# Mutations in a minibinder against a nuclear transport factor 2 family protein

An arginine on a target helix stood out in the starting complex, where it met both acidic and nonpolar side chains of a 64-residue minibinder. The target was a nuclear transport factor 2 family protein from Myxococcota. All structures and effects on binding described here were computed, and none was measured in a laboratory.

Target sequence: MKRRAFLVLAAGAVPTVAFAQRSWHGIEIPPENEWEGPRPPRPPVGDANERAERLFAAILADDPEQARDFFFPQEPFRVLKGIADPDRYWNVLWGHYERDIHRLHAEIPAGATFERLEMTRRGGWVDRREEANAIPYWASRHDWIHYRVGEQARRFEIRTLINWGPRWYVTHLTP

Starting binder sequence: SEDKEESVKEMVKDMSDFTRAELEKDYEELKAEGKVTKPASSLSDEELRELIVRHMFGLSDDDE

Structure prediction before any mutation:
Amino acid sequence: MKRRAFLVLAAGAVPTVAFAQRSWHGIEIPPENEWEGPRPPRPPVGDANERAERLFAAILADDPEQARDFFFPQEPFRVLKGIADPDRYWNVLWGHYERDIHRLHAEIPAGATFERLEMTRRGGWVDRREEANAIPYWASRHDWIHYRVGEQARRFEIRTLINWGPRWYVTHLTP
Amino acid sequence: SEDKEESVKEMVKDMSDFTRAELEKDYEELKAEGKVTKPASSLSDEELRELIVRHMFGLSDDDE
């Protein structure tokens, strides 16, 4: 492990993104969220299944903080929407996530086991000036976490995942 | 932009499950910042939601 630390840094020093990265109000814009030039491709699922598994564990533990890394991060949110007070908006969305986690905890038996994240192809590119965006992103809507209670298959919806860079993040857990 | 009004409606809806105490906390922060002046007690829950969201989006007249 430690001998492989940040091999990405060695490869990432290659100037493959020399002109794709820029700051926007103090936040570096990932190539996947760039709006000048061709539309970036929809990111692959990446590590979203693993973060969805941690969300499921957070639900069983009734501890939203264990699922923070699946929620859209506050710092990039400050520039994502073209609004006057993005931190207050972020806090509203985070509060929703917390309440939904507490509600799902009450609905899902303690012995339940995570199975997988299903990301649907519903949603699409949400451009600048759509949904108050200053920065565009891909949205995946009405996605599912599949789990089991014994032999019984169950699922619950994730209303919206959006990307920041190569990673998918929750903004709305339920409708 | 013009689509901000639609986003305001959606966000007000997203706040429908906030308690009165949570709404008042956000409103008192706006008062402390000098952005609103009316007592929270004079406003309904829906009025609080709308005011808070409109300030988030920069669309309010600030109770002037």
């Amino acid at each position: 492990m430690k001998r492989r630390a940040f091999l990405v840094l060695a490869a990432g020093a290659v100037p493959t993104v020399a002109f794709a990265q820029r700051s926007w109000h103090g936040i570096e814009i990932p190539p996947e969220n760039e709006w000048e030039g061709p539309r970036p491709p929809r990111p692959p699922v990446g590590d979203a299944n693993e973060r969805a598994e941690r969300l499921f564990a957070a639900i069983l533990a009734d501890d939203p903080e264990q699922a923070r890394d699946f929620f859209f991060p506050q710092e990039p949110f400050r520039v994502l929407k073209g609004i006057a007070d993005p931190d207050r908006y972020w806090n509203v969305l985070w509060g929703h996530y917390e309440r939904d986690i507490h509600r799902l905890h009450a609905e899902i038996p303690a012995g339940a086991t995570f199975e997988r994240l299903e990301m649907t192809r519903r949603g699409g590119w949400v451009d600048r000036r759509e949904e108050a965006n200053a920065i565009p992103y891909w949205a995946s809507r009405h996605d599912w976490i599949h789990y089991r209670v014994g032999e019984q298959a169950r699922r619950f919806e994730i209303r919206t995942l959006i990307n920041w860079g190569p990673r998918w993040y929750v903004t709305h857990l339920t409708p | 932009s013009e689509d901000k009004e639609e986003s305001v409606k959606e966000m007000v809806k997203d706040m429908s499950d906030f308690t009165r105490a949570e709404l008042e906390k956000d409103y008192e922060e706006l008062k402390a910042e000098g952005k609103v002046t009316k007592p929270a007690s004079s406003l309904s829950d829906e009025e609080l939601r709308e005011l808070i969201v409109r300030h988030m989006f920069g669309l309010s007249d600030d109770d002037e």

That arginine, R88, formed salt bridges with E29 and E33 on binder helix 2. Binder helix 1 ran past target Y89, V92 and H96 and reached the target loop bearing E131 and A132. Binder helix 3 met another target loop, I83 to D85.

## F57L

Binder F57, on helix 3, rested against target I83 and A132. Placed in the starting design, F57L shifted predicted binding favorably.

L57 kept the contact with I83 but not with A132, and the binder moved. Binder D14 gained a hydrogen bond to target Y89, while binder K4, M11 and F18 lost contacts with target G82, V92 and R99, respectively. The smaller side chain may have allowed a better overall seating. F57L was carried forward.

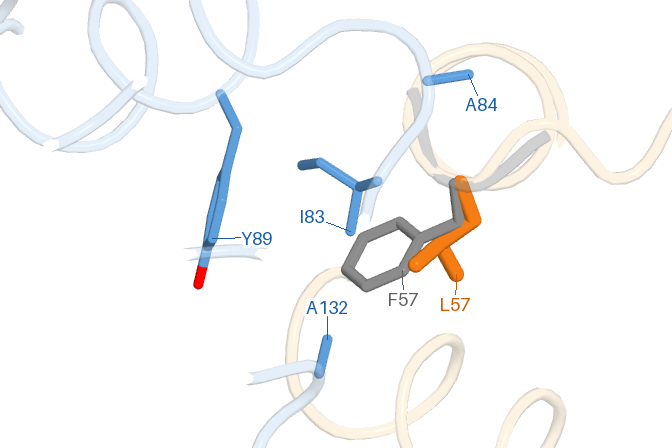
F57L is shown with the old side chain in gray, the new one in orange and target I83, A84, Y89 and A132 in blue. Dashes in these pictures mark polar contacts in a single prediction; the description keeps to bonds found in a majority of the models.

## E10K+D17L+E33Y

Binder E10 grazed target E131, D17 hydrogen-bonded to target H96 and paired with R99, and E33 formed a salt bridge with target R88. The binder with E10K+D17L+E33Y was a weaker predicted hit than the best design so far.

No reliable pose emerged, and the mutations were dropped. Removing acidic partners of the target arginines was a plausible cause, although the individual effects could not be separated.

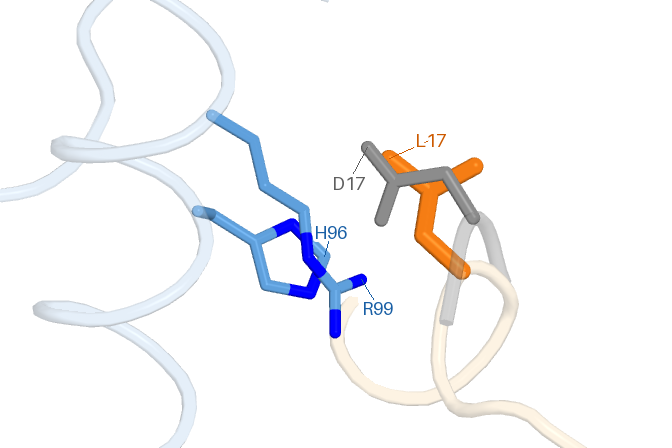
D17L is shown beside target H96 and R99.

## M56I

Binder M56 lay against target R88 and Y89, and its backbone hydrogen-bonded to that of A84 and D85. M56I was evaluated for its effect on binding, and the prediction was unfavorable.

The complex could not be modelled with confidence, and M56 stayed. Isoleucine branches close to the backbone and may have fitted less easily than flexible methionine in the interface as it then stood.

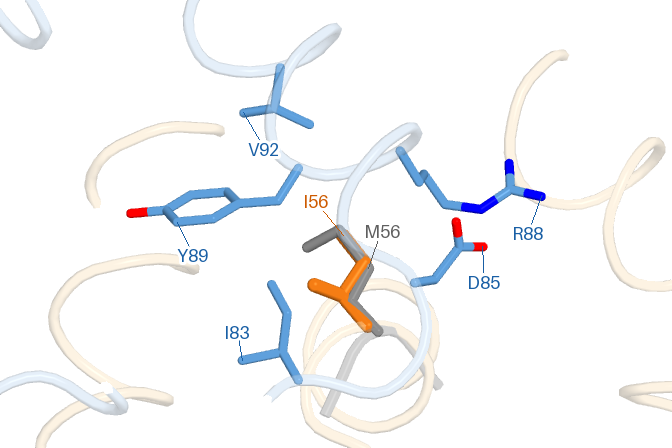
M56I is shown among target I83, D85, R88, Y89 and V92.

## L30D

Binder L30, on helix 2, leaned on target R88. Introduced into the best design so far, L30D moved computed binding in an unfavorable direction.

D30 formed a salt bridge with R88, the pose changed, and binder S7 gained a hydrogen bond to the backbone of target A132. An exposed charge pair probably did not repay the loss of leucine's packing against the long arginine side chain. L30 was retained.

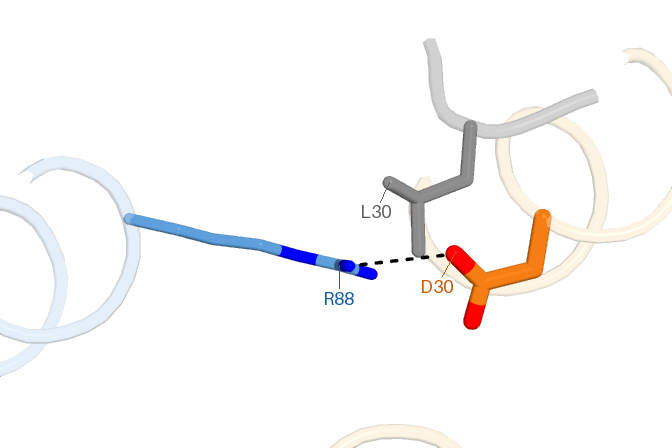
L30D is shown next to target R88.

## E10I+D14W+G58R

Binder E10 and G58 made only glancing contact with target E131 and A84, respectively. Binder D14 hydrogen-bonded to target Y89 and H172 and sat against Y89 and L93. With E10I+D14W+G58R, the binder was predicted to be a far weaker hit than the best design so far.

The design had no dependable pose and was set aside. Tryptophan may have been too bulky for the space around position 14, but either of the other mutations could have contributed.

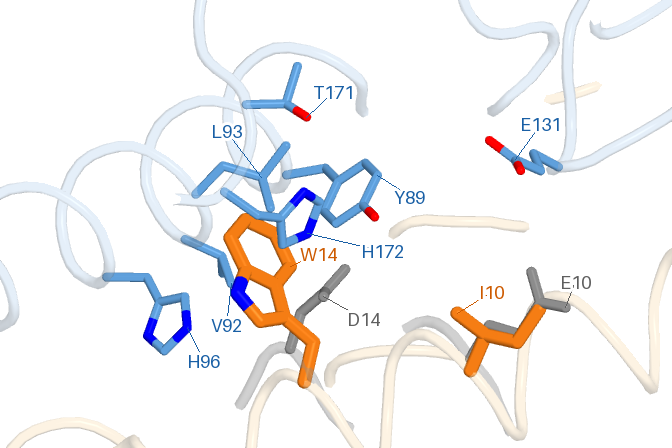
D14W and E10I are laid onto the earlier design's pose, near target Y89, L93, H96, E131 and H172.

## F18L

Binder F18, in the loop after helix 1, contacted target V92. When F18L was assessed, its predicted effect on binding was unfavorable.

The binder shifted, leaving L18 only brushing target R88, while the backbone of binder D14 gained a hydrogen bond to target H96. Leucine apparently could not replace the aromatic ring against V92, and F18 was kept.

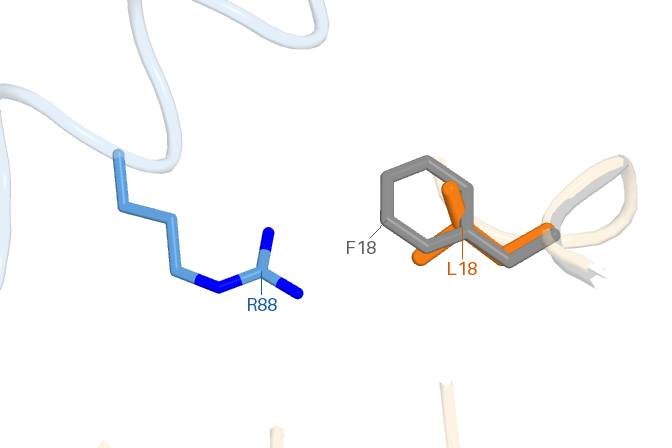
F18L is shown near target R88, with the old binder laid onto the new pose.

## E50V

Binder E50, on helix 3, had no consistent contact with the target. Added to the best design so far, E50V shifted modelled binding favorably.

The pose changed, but V50 also lacked a lasting target partner, so the contacts did not explain the gain. E50V was carried forward with F57L.

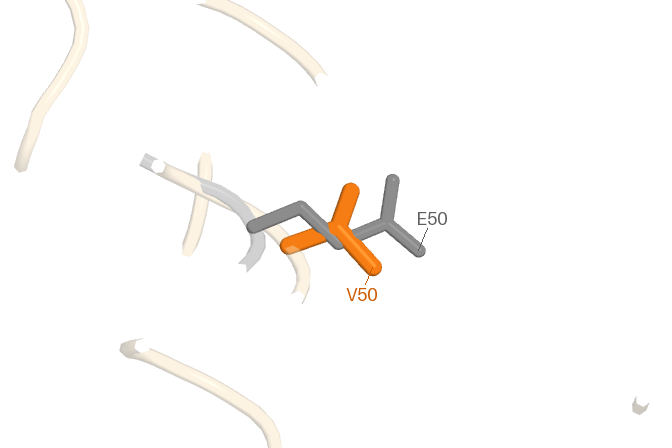
E50V is shown with no target residue close enough to be drawn.

## D14I+D26H+M56I

Binder D14 hydrogen-bonded to target Y89 and H172 and, through its backbone, to H96. Binder D26 paired with target R88, and M56 held the target backbone at A84 and D85 while touching D85, R88 and Y89. The binder carrying D14I+D26H+M56I was a far weaker computed hit than the best design so far.

It could not be placed reliably and was discarded. Lost polar interactions at positions 14 and 26 offered a possible reason, though this design isolated neither.

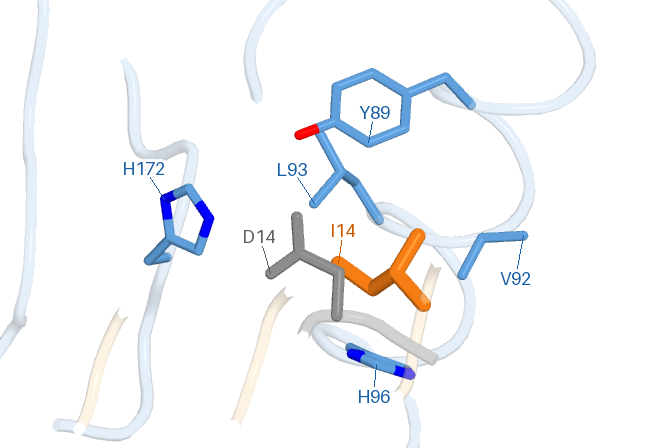
D14I is shown among target Y89, V92, L93, H96 and H172.

## D14I

D14I alone replaced the binder aspartate that hydrogen-bonded to target Y89 and H172 and lay against L93. Its effect on binding was evaluated, and the prediction was strongly unfavorable.

No trustworthy pose was obtained, and D14 remained. Isoleucine cannot make side-chain hydrogen bonds, and in this sequence nothing appeared to compensate for their loss.

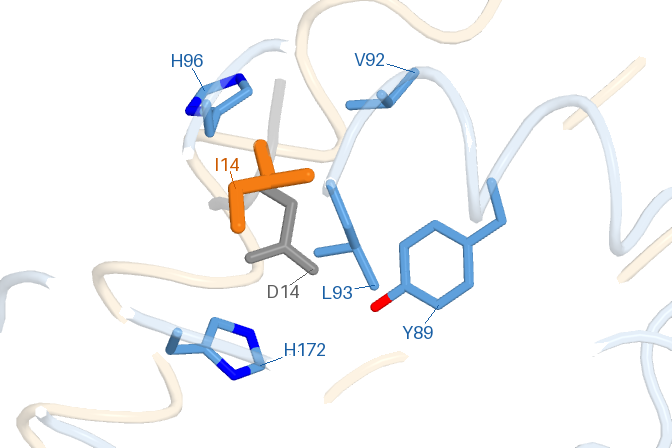
The single mutation D14I is shown with target Y89, V92, L93, H96 and H172.

## M11L

Binder M11, on helix 1, rested on target Y89. Placed in the best design so far, M11L caused a large unfavorable shift in predicted binding.

The binder's position became uncertain, so no new contacts were available to explain why so conservative a mutation cost so much. It was not adopted in this design.

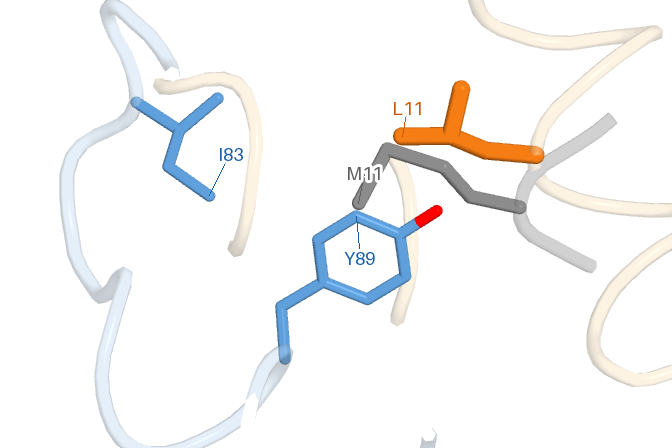
M11L is shown beside target I83 and Y89.

## S7M+D14I+M56I

Binder S7 lightly touched target E131 and A132, D14 hydrogen-bonded to target Y89, H96 and H172, and M56 lay along target D85, R88 and Y89. The binder with S7M+D14I+M56I was a stronger predicted hit than the best design so far.

M7 reached target Y89, E131 and A132, and I14 settled against H96. I56 kept the backbone hydrogen bonds to A84 and D85 and the contacts with R88 and Y89. Elsewhere, binder D3 gained a hydrogen bond to the E131 backbone, K4 met A132, and E33 paired with R88. Binder D26 lost its salt bridge to R88, and H55 let go of target D85.

D14I and M56I had each been unfavorable alone, so their effects evidently depended on context. M7 may have completed a nonpolar surface around Y89 that suited both isoleucines, but S7M was never tested separately. All three mutations were carried forward.

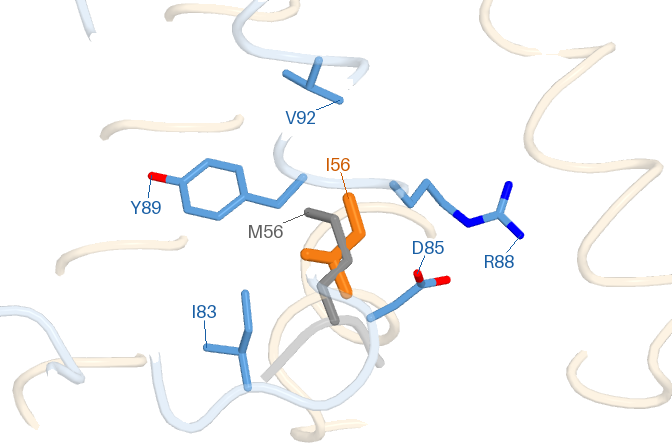
M56I is shown with target I83, D85, R88, Y89 and V92.

## L30D after S7M+D14I+M56I

Binder L30 still lay against target R88 in the remodelled interface. L30D was evaluated in this setting, and its computed effect on binding was unfavorable.

D30 again paired with R88, and the backbone of binder D26 gained a hydrogen bond to it, but binder E33 lost its salt bridge. The design seemed to trade one charge pair for another while giving up nonpolar contact. L30 stayed.

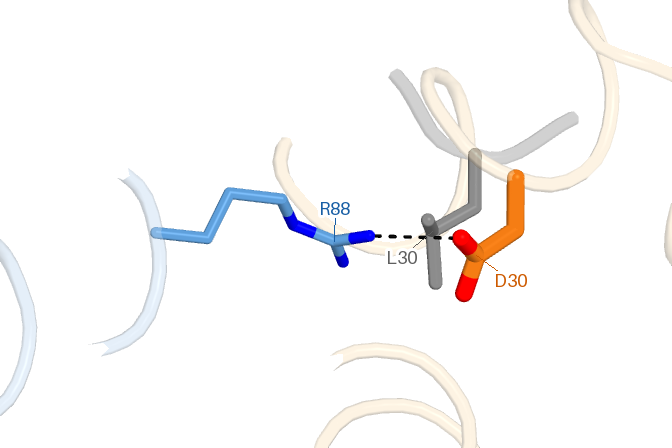
L30D is shown with target R88.

## E10H+M11Q+E22L

Binder E10 had no stable target partner, M11 contacted target Y89, and E22 formed a salt bridge with target R99. E10H+M11Q+E22L gave a far weaker predicted hit than the best design so far.

The pose was unresolved, and the mutations were dropped. A polar glutamine beside Y89 or the loss of the charge pair with R99 could have been responsible, but no mutation was isolated.

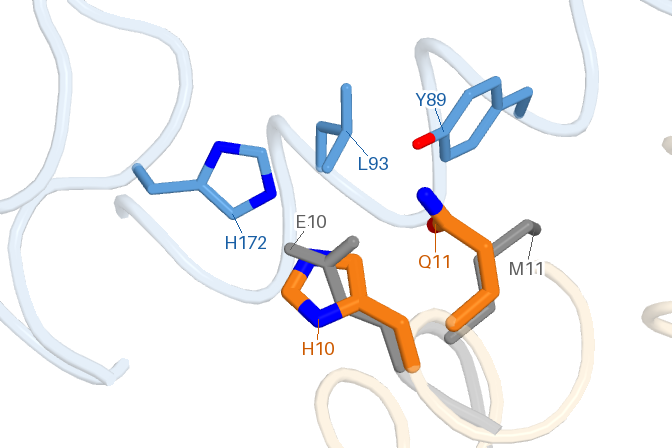
M11Q and E10H are laid onto the earlier design's pose, near target Y89, L93 and H172.

## M11L after S7M+D14I+M56I

Binder M11 still touched target Y89, but was now flanked on its helix by M7 and I14. In this version of the best design so far, M11L shifted predicted binding favorably.

L11 contacted both Y89 and V92 of the target. Binder D26 regained its salt bridge with target R88, and H55 again touched and hydrogen-bonded to target D85. The same mutation had earlier been strongly unfavorable, which suggested that the intervening mutations had together created a place for leucine. M11L was carried forward.

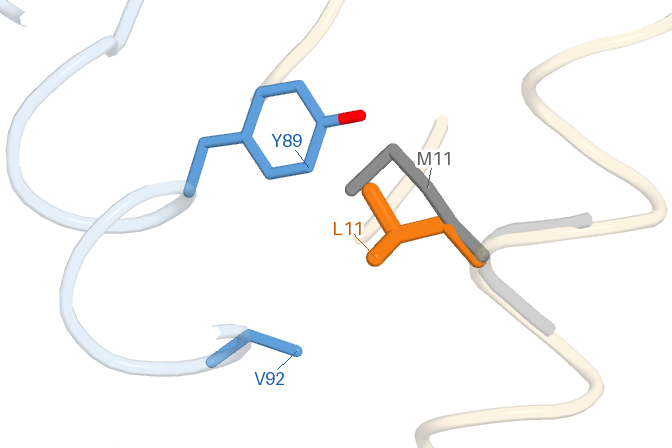
M11L is shown beside target Y89 and V92.

## E2P+D3V+D26H

Binder E2 made no persistent target contact, D3 touched target E131 and hydrogen-bonded to its backbone, and D26 paired with target R88. The effect of E2P+D3V+D26H on binding was computed to be strongly unfavorable.

P2 had no steady partner, V3 lay against E131 and A132 without the hydrogen bond, and H26 met target V92 instead of pairing with R88. Binder H55 lost its hold on target D85, while binder E33 came close to that like charge. Lost polar bonds and added repulsion probably outweighed the new packing, and the design was not kept.

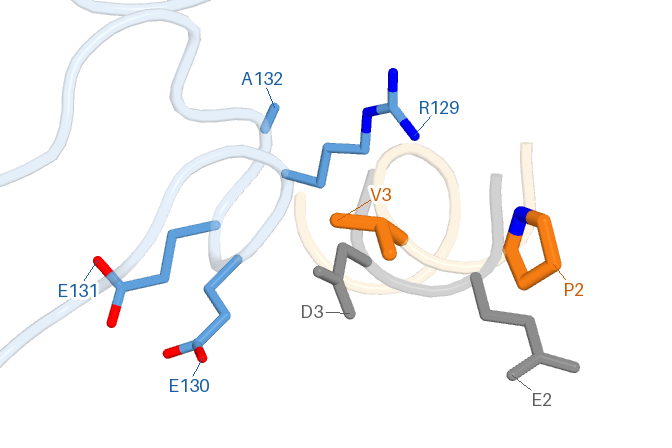
D3V and E2P are shown near target R129, E130, E131 and A132.

## D26H

D26H alone replaced the helix 2 aspartate that paired with target R88. The resulting binder was predicted to be a far weaker hit than the best design so far.

It had no reliable pose, and D26 was retained. Histidine is mostly neutral and presumably could not stand in for the carboxylate. This mutation might therefore have sufficed to explain the preceding result.

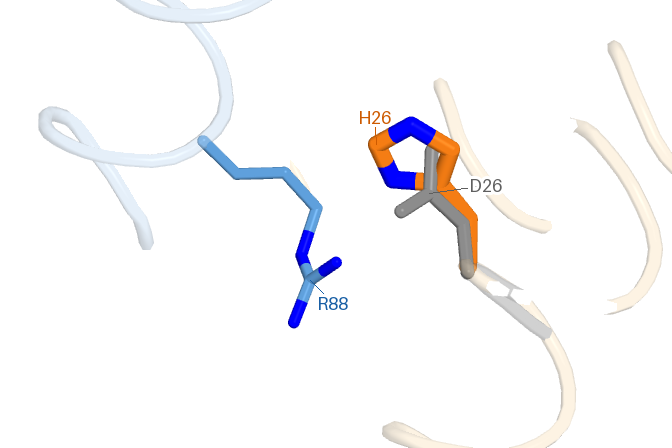
D26H is laid onto the earlier design's pose beside target R88.

## D26R

D26R reversed the charge of the same binder residue opposite target R88. Placed in the best design so far, it shifted modelled binding sharply for the worse.

Again the binder could not be positioned with confidence, and D26 stayed. Repulsion between the arginines was plausible, and both replacements pointed to a preference for negative charge here.

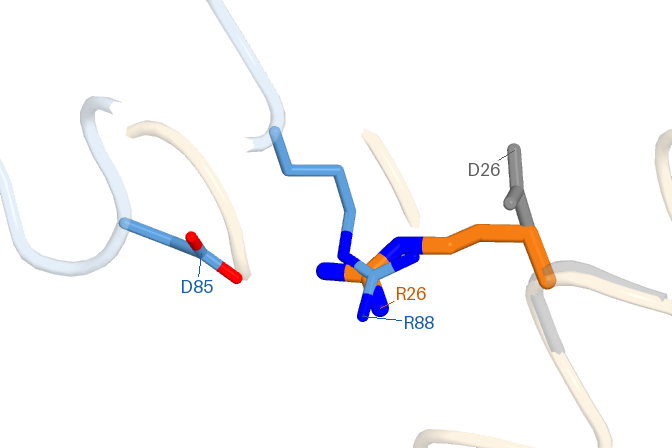
D26R is laid onto the earlier design's pose near target D85 and R88.

## D17G

Binder D17, at the end of helix 1, by now only skimmed target R99. The binder with D17G was a predicted hit comparable to the best design so far.

G17 remained in marginal contact with R99, and binder L11 lost its contact with target V92. The aspartate side chain appeared to contribute little at this stage. D17G was not carried forward.

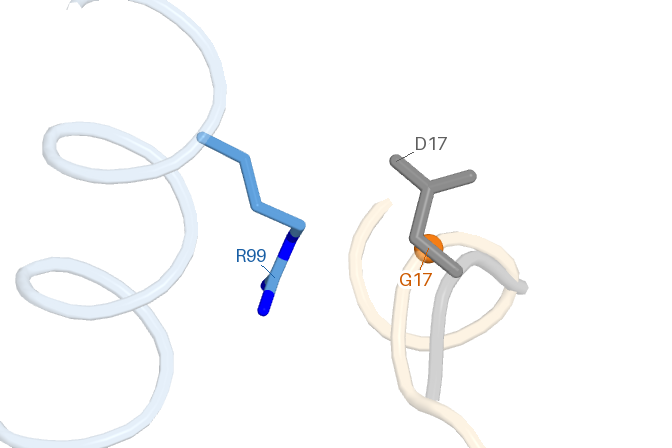
D17G is shown next to target R99.

## S7M+M11L+D14I+E50V+M56I+F57L

The best design overall combined these mutations. Its predicted binding was far better than that of the starting design, and its interface was modelled with confidence.

Final binder sequence: SEDKEEMVKELVKIMSDFTRAELEKDYEELKAEGKVTKPASSLSDEELRVLIVRHILGLSDDDE

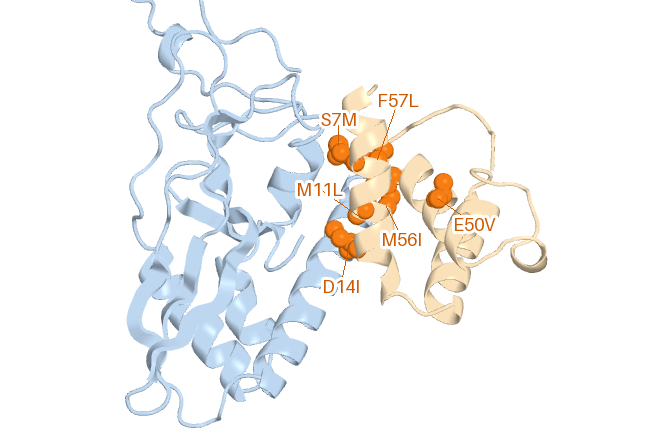
The whole final complex is shown with the target in pale blue, the binder in pale orange and the side chains that differ from the start as orange spheres.

## What the predictions favored

The predictions favored a nonpolar binder face against target Y89, V92 and H96, formed by M7, L11, I14, M15 and the aromatic F18. On helix 3, binder position 56 supplied backbone hydrogen bonds to target A84 and D85 and a nonpolar side chain against R88 and Y89. Beside it, H55 bonded to D85, and leucine was preferred to phenylalanine at 57, against target I83. L11, I14 and I56 were favored only in designs that combined M7 with both isoleucines. V50 helped without a steady target contact.

Target R88 was best served by mixed chemistry, with acidic side chains at binder positions 26, 29 and 33 and leucine at 30. Binder D3 and K4 added hydrogen bonds to the target backbone at E131 and G82, though neither was tested alone.

The predictions argued against histidine or arginine at binder position 26, aspartate at 30 despite its salt bridge, and leucine at 18. Tryptophan at 14 and glutamine at 11 also warranted caution, although each appeared only alongside other mutations.